Target, a YCII-related domain-containing protein from Bordetella (possibly a single domain of it): MSRYVICYQGDRDPPRQEERRLVSSLNKHAKVIEQIPGSILVDGAEAEIAAALDRLELWTFSPERSVRIRPPHKRIKQPA

Starting binder, a nanobody (VHH) of 119 residues: QVQLQESGGGLVQAGGSLRLSCAASGSTFALYIMGWYRQAPGKLRELVAAIAGDGTTYYADSVKGRFTISRDNAKNTVYLQMNSLKAEDTAVYYCNAQRYHNGRRDRYWGQGTQVTVSS

Modelled complex:
Amino acid sequence: MSRYVICYQGDRDPPRQEERRLVSSLNKHAKVIEQIPGSILVDGAEAEIAAALDRLELWTFSPERSVRIRPPHKRIKQPA
Amino acid sequence: QVQLQESGGGLVQAGGSLRLSCAASGSTFALYIMGWYRQAPGKLRELVAAIAGDGTTYYADSVKGRFTISRDNAKNTVYLQMNSLKAEDTAVYYCNAQRYHNGRRDRYWGQGTQVTVSS
Repeated sequence: MSRYVICYQGDRDPPRQEERRLVSSLNKHAKVIEQIPGSILVDGAEAEIAAALDRLELWTFSPERSVRIRPPHKRIKQPA
Repeated sequence: QVQLQESGGGLVQAGGSLRLSCAASGSTFALYIMGWYRQAPGKLRELVAAIAGDGTTYYADSVKGRFTISRDNAKNTVYLQMNSLKAEDTAVYYCNAQRYHNGRRDRYWGQGTQVTVSS
């Protein structure tokens, strides 16, 4: 289990319905920690996160930067 | 840049077992999320199981408890152990390798192997 940032690669905010379905899917087997439109911080298994993105062509994910860099995550808007 | 070759498909009676293998050649296998998809005639291809480089796994609800994905990074091979097979598992099974890199998703597919479960 590790932290990942899931990022939308479109040139505007992601379609709201698509992002809602993604968050719902992520919450089945992972913990959404923080989100803003087009950026979701999640704690979960890499394979589960990849599965949630399977049909979503414009979303990618990467490991959160090293745990030695400690931004204040509580300032990011909470998921609905 | 990644070439995938499935094997191990065939005809099996309901309740039986099969083990699929997928050999990968090309670049660094350990960086890829390996997956098995299946497609029955007239249906969309669906993700069945995936295993990341870190060993974490995903299973579709329809196969949990019956199928097990594993990988052998030394042999550049991913496996799908399929137990308690049902008629609805009949499909062409595809191996997939994917990597999220530089804001992109790279995907590679094998040619597929037929699994047929008879009642």

The site centred on a helical stretch of the target from Glu46 to Asp54, the loop from Arg55 to Glu57, and the strand carrying Trp59, Thr60 and Phe61. It mixed acidic side chains with small alanines and a hydrophobic patch. Residues are numbered sequentially along each chain, not by an antibody scheme. All structures and binding outcomes here were computed, and none was measured.

In the starting model, the binder's Ile33 in CDR1 and Ala52, Thr56 and Tyr58 in CDR2 gathered around the beginning of the helix, where the binder's Asp54 lay near the like-charged target Glu46. Framework residues Tyr37 and Leu47 met the target's own Asp54, and framework Arg45 made a backbone hydrogen bond to target Arg55. From CDR3, Tyr100 covered the hydrophobic patch while Arg105 and Arg107 reached the end of the helix. Each round mutated the parent, meaning the best design so far, and was judged against it.

The first round, Tyr58→Met/Arg105→Leu, was predicted to be severely damaging. In the parent, Tyr58 lay against target Ala47, Glu48 and Ala51, and Arg105 hydrogen-bonded to the backbone of target Leu53, Asp54 and Leu56. The variant could not be placed reliably on the target. Leucine's side chain cannot donate those bonds and methionine lacks a flat ring, so either loss may have mattered.

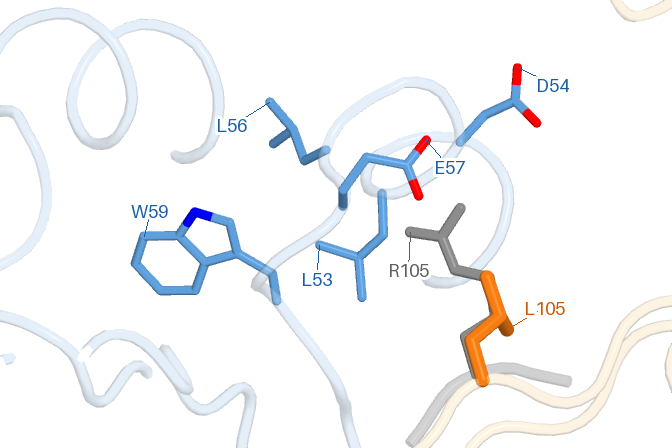
Arg105→Leu laid onto the parent's pose near target Leu53, Asp54 and Leu56, with the old side chain gray, the new one orange and target residues blue. In every panel, a dashed line is a polar contact in that particular model; the text follows the consensus of the predictions, so the two can differ.

Thr56→Ile/Tyr58→Asn/Gly103→Arg was also predicted to be highly damaging, and left the binding mode uncertain. Thr56 had touched target Ala45 and hydrogen-bonded to the backbone of Glu46 and Ala47, a role that isoleucine, with no hydroxyl, is poorly equipped for. Asparagine offered less surface than Tyr58 to cover the helix, and arginine added bulk where Gly103 had only grazed target Gln9 and Thr60.

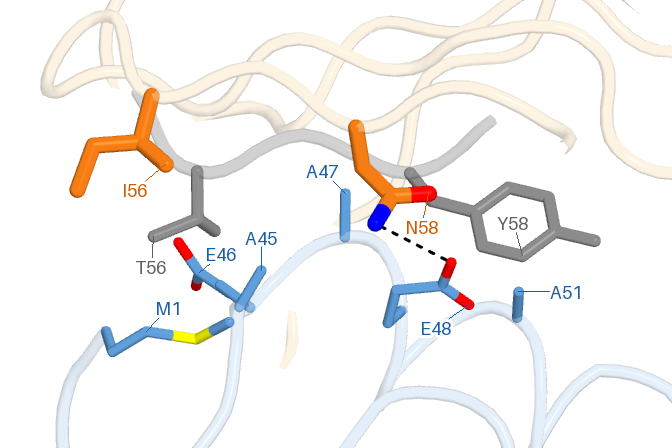
Thr56→Ile and Tyr58→Asn beside target Ala45, Glu46, Ala47, Glu48 and Ala51.

For Gly53→Ser/Thr56→Val/Tyr100→Ile, the prediction was heavy damage. Valine resembles threonine in shape but lacks its hydroxyl, and isoleucine may not span target Leu53, Thr60 and Phe61 as Tyr100 had. Gly53 had made only glancing contact with target Glu46. No dependable complex emerged to separate these effects.

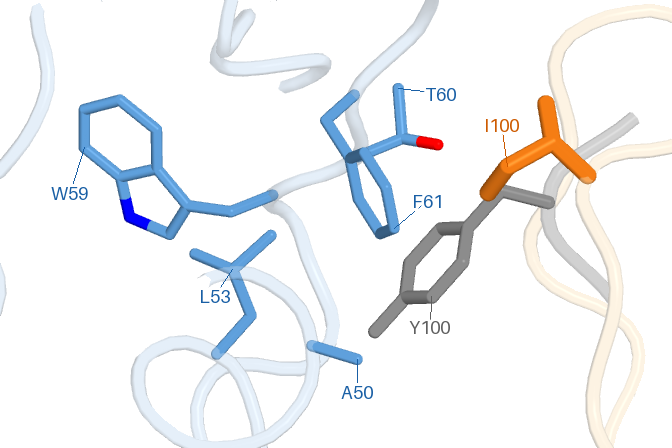
Tyr100→Ile near target Leu53, Thr60 and Phe61.

Thr28→Gly/Thr56→Ser was predicted to be advantageous and became the parent. Position 28, in CDR1, had no stable contact with the target before or after. Ser56 kept threonine's packing on target Ala45 and its hydrogen bonds to the backbone of Glu46 and Ala47, and the binder's nearby Asp54 gained a backbone hydrogen bond to Glu46. Shedding a methyl group while keeping the hydroxyl may have let CDR2 settle more closely, although glycine's effect on CDR1 could also have contributed.

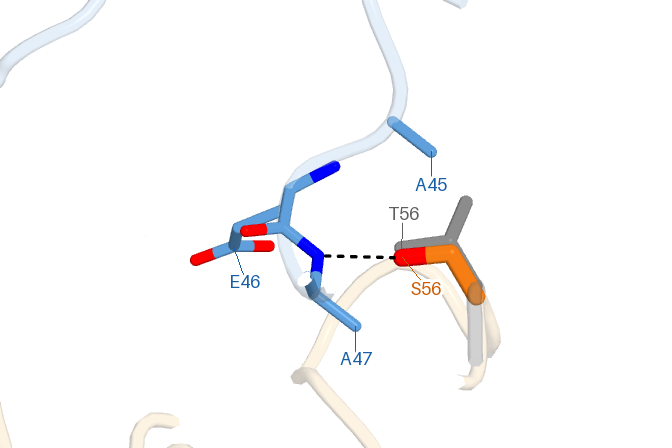
Thr56→Ser beside target Ala45, Glu46 and Ala47.

The next round, Ile33→Leu/Asp54→Glu/Arg107→Tyr, was predicted to be very damaging, with no trustworthy docking. In the new parent, Ile33 rested on target Glu46, Ala50 and Phe61, and the binder's Asp54 hydrogen-bonded with Glu46. Even conservative replacements change branching or reach at such positions. Tyrosine also removed the positive charge with which Arg107 had formed salt bridges to target Asp54 and Glu57.

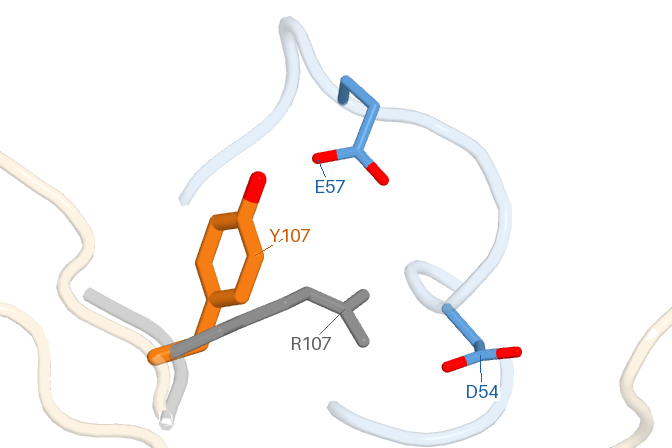
Arg107→Tyr laid onto the parent's pose near target Asp54 and Glu57.

Met34→Leu/His101→Tyr was predicted to be tolerated, performing about as well as the parent, which was kept. Neither position 34 in CDR1 nor position 101 in CDR3 engaged the target consistently with either side chain, in keeping with the neutral result.

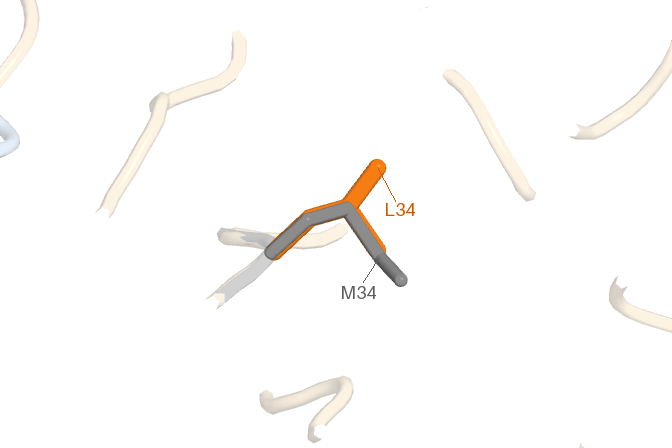
Met34→Leu, with no target residue close enough to be drawn.

Severe damage was predicted for Thr57→Lys/Tyr100→Asn/Arg105→Gly, whose position on the target was unresolved. Thr57 had merely brushed target Ala47 and Glu48, so the CDR3 mutations were the likelier causes. Asparagine put a small polar group at the hydrophobic patch. Glycine deleted an arginine side chain that, in this parent, bonded to the target backbone at Leu53, Asp54, Leu56 and Trp59 and paired with Glu57.

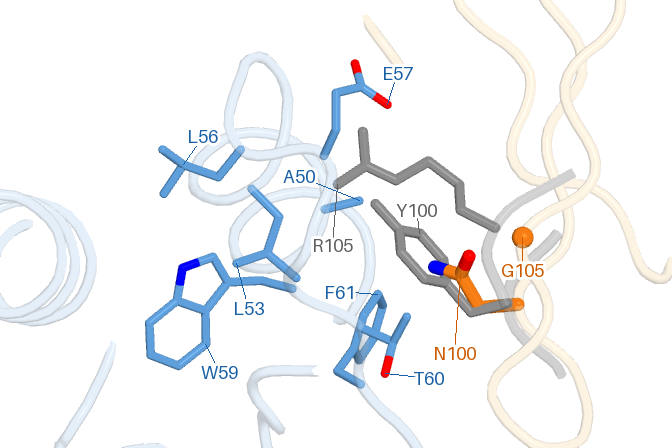
Arg105→Gly and Tyr100→Asn laid onto the parent's pose near target Leu53, Glu57, Trp59 and Phe61.

Asp54→Lys/Tyr100→Arg was predicted to be strongly damaging. Lysine might seem a natural cure for the like-charge pairing of the binder's Asp54 with target Glu46, but the aspartate also packed and hydrogen-bonded there. Arginine meanwhile brought a charge to the surface of target Leu53 and Phe61. The model found no convincing arrangement, and the charge reversal could not be judged on its own.

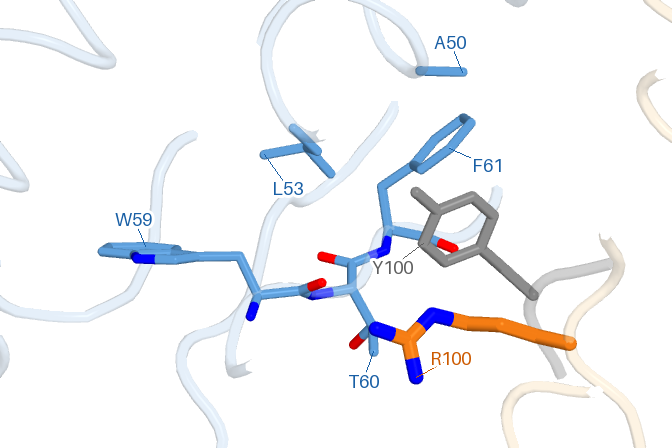
Tyr100→Arg laid onto the parent's pose near target Leu53, Thr60 and Phe61.

With Ala52→Gly/Tyr100→Arg/Arg107→Ser, the predicted effect was again highly damaging and the complex poorly defined. Glycine removed the methyl group that Ala52 had set against target Glu46 and Ala47, and serine gave up Arg107's salt bridges. Arginine once more replaced the ring at 100, suggesting that the target's acidity does not make positive charge welcome everywhere.

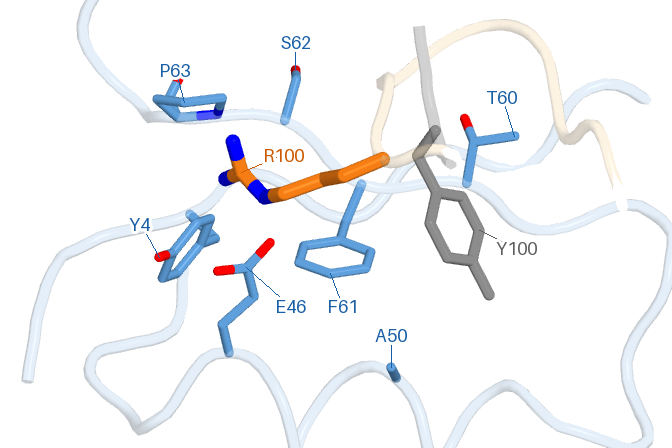
Tyr100→Arg laid onto the parent's pose near target Ala50, Thr60 and Phe61.

Thr57→His/Tyr100→Phe/Arg105→Pro was predicted to be very damaging too. Here the contacts could be read. His57 stayed as peripheral as threonine, and Phe100 kept the packing on target Leu53, Thr60 and Phe61 while adding Ala50. Pro105, however, lost arginine's hydrogen bonds and salt bridge and only skimmed target Glu57 and Trp59. The binder's Leu47 stopped packing on target Asp54, and Arg107 lost its hydrogen bond and salt bridge to that residue. This pointed to proline as the probable cause, perhaps by reshaping CDR3 as well as removing a charge.

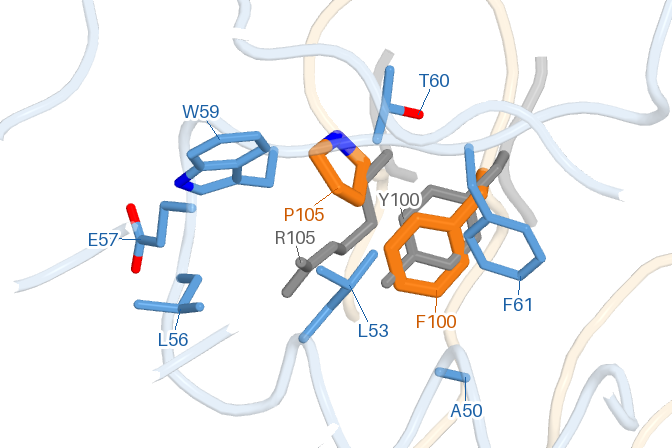
Tyr100→Phe and Arg105→Pro near target Ala50, Leu53, Glu57, Trp59 and Phe61.

In CDR2, Ala52→Val/Thr57→Ser/Tyr58→Phe was predicted to be severely damaging despite its modest chemistry, and gave no reliable binding geometry. Valine may have crowded target Glu46 and Ala47, where alanine had fitted. Position 57 had been marginal, and phenylalanine retained the ring with which Tyr58 covered target Ala47 and Ala51, though a role for the lost hydroxyl could not be excluded.

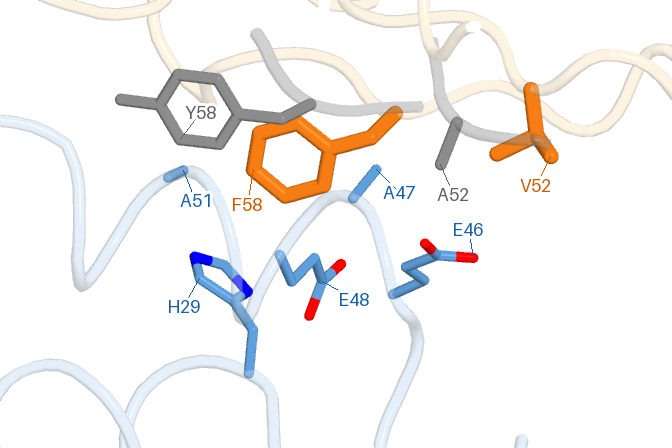
Tyr58→Phe and Ala52→Val beside target Glu46, Ala47, Glu48 and Ala51.

Mutating the same positions as Ala52→Ile/Thr57→Leu/Tyr58→Arg likewise brought a prediction of major damage, with the binder's placement in doubt. Isoleucine was bulkier still for the space beside target Glu46 and Ala47. Arginine could in principle have reached target Glu48, but it sacrificed the ring lying over the helix's alanines.

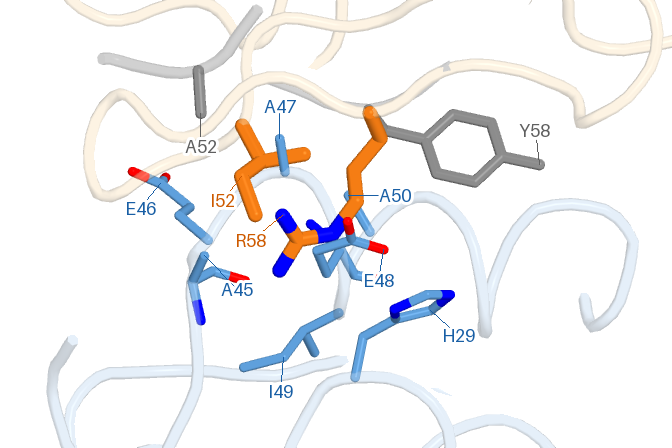
Tyr58→Arg and Ala52→Ile laid onto the parent's pose near target Glu46, Ala47 and Glu48.

Tyr100→Trp/Arg105→Phe was predicted to be heavily damaging and yielded no credible complex. Tryptophan kept an aromatic ring for the target's hydrophobic patch, albeit a larger one. Phenylalanine could replace neither Arg105's hydrogen bonds to the target backbone nor its attraction to Glu57, so tryptophan's own suitability remained open.

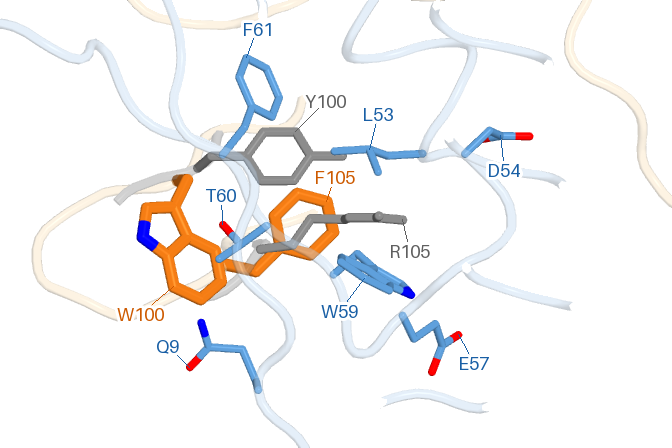
Tyr100→Trp and Arg105→Phe near target Leu53, Glu57, Trp59 and Phe61.

The combination Asp54→Trp/Tyr100→Phe/Arg105→Val was predicted to be very damaging, again without a settled orientation. Phe100 had packed well in an earlier model, making the other mutations more suspect. Tryptophan put a large ring where the binder's short aspartate had nestled against target Glu46, and valine stripped position 105 of its reach and charge.

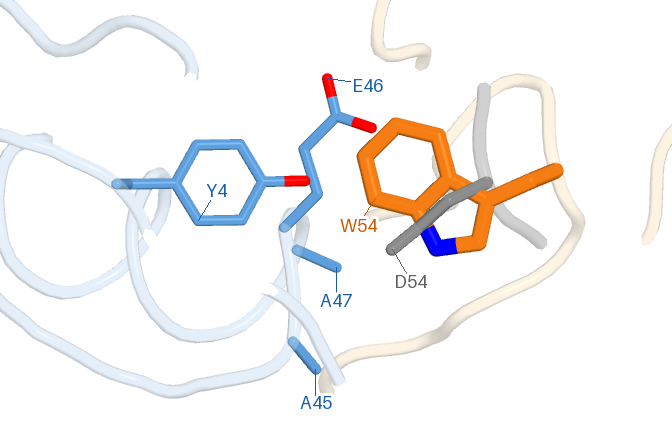
Asp54→Trp laid onto the parent's pose near target Tyr4, Ala45, Glu46 and Ala47.

Met34→Leu/His101→Tyr/Asp106→Tyr was predicted to be advantageous and was carried forward as the parent. None of these positions made lasting target contact before or after, so direct contacts did not explain the gain. Because Met34→Leu/His101→Tyr had been neutral on the same parent, Asp106→Tyr appeared to make the difference, at least in their company. Removing a negative charge between Arg105 and Arg107 may have suited the acidic site, or tyrosine may have steadied CDR3.

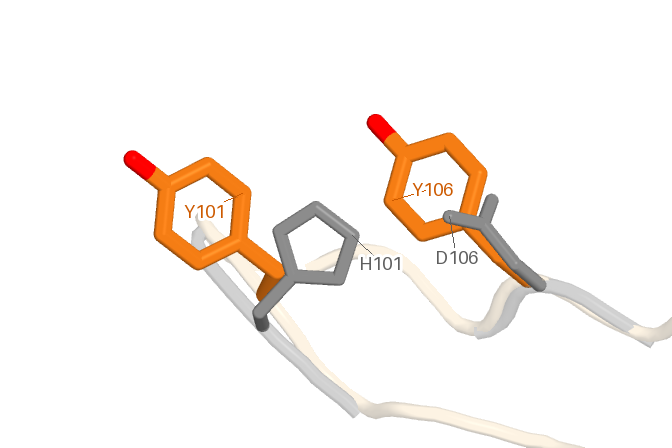
His101→Tyr and Asp106→Tyr, with no target residue close enough to be drawn.

Gly53→Leu/Arg105→Gln was predicted to be severely damaging, and the model no longer located the binder with any certainty. Glutamine can donate hydrogen bonds, but it is shorter than the arginine that had reached the backbone of target Leu53, Asp54 and Leu56, and it cannot form a salt bridge with Glu57. Leucine may also have strained the CDR2 turn where Gly53 had lightly touched target Glu46.

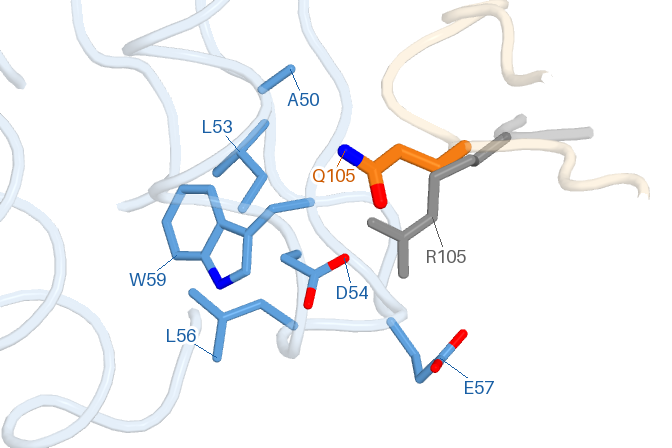
Arg105→Gln laid onto the parent's pose near target Leu53, Asp54, Leu56 and Glu57.

The best design overall carried Thr28→Gly/Met34→Leu/Thr56→Ser/His101→Tyr/Asp106→Tyr. It was predicted to be far better than the start, with a confidently modelled interface.

Its sequence was: QVQLQESGGGLVQAGGSLRLSCAASGSGFALYILGWYRQAPGKLRELVAAIAGDGSTYYADSVKGRFTISRDNAKNTVYLQMNSLKAEDTAVYYCNAQRYYNGRRYRYWGQGTQVTVSS

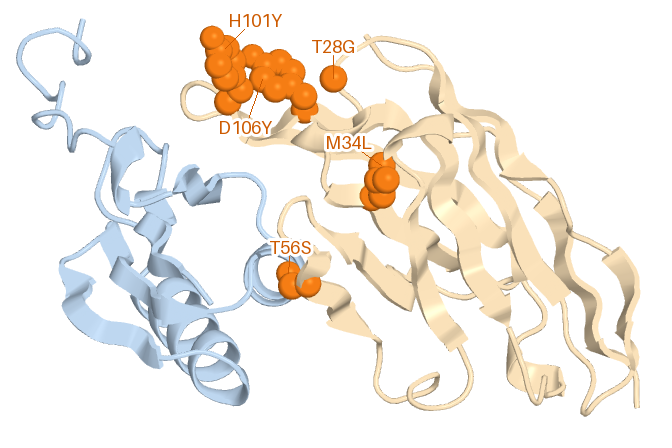
The whole final complex, with the target pale blue, the binder pale orange and the side chains that differ from the start as orange spheres.

At the beginning of the target helix, the predictions favored a compact fit: the binder's Ala52 against target Glu46 and Ala47, a small hydroxyl side chain at 56 for their backbone, and Tyr58 over target Ala47 and Ala51. The binder's Ile33 bridged target Glu46, Ala50 and Phe61, and its Asp54 remained hydrogen-bonded to Glu46 despite their shared charge. Target Thr60 and Phe61 appeared to want an aromatic ring at binder position 100, with tyrosine the best supported.

At the far end of the helix, the predictions favored arginine at 105 for the target backbone and Glu57, and at 107 for target Asp54, backed by framework Tyr37, Arg45 and Leu47. Tyrosine was preferred to aspartate at 106, in a design that also had Leu34 and Tyr101. The changes to avoid were replacing either arginine, enlarging positions 52 to 54, losing the hydroxyl at 56, and removing the rings at 58 or 100. Since those mutations always came with others, the case against each was an inference, best supported for the loss of Arg105.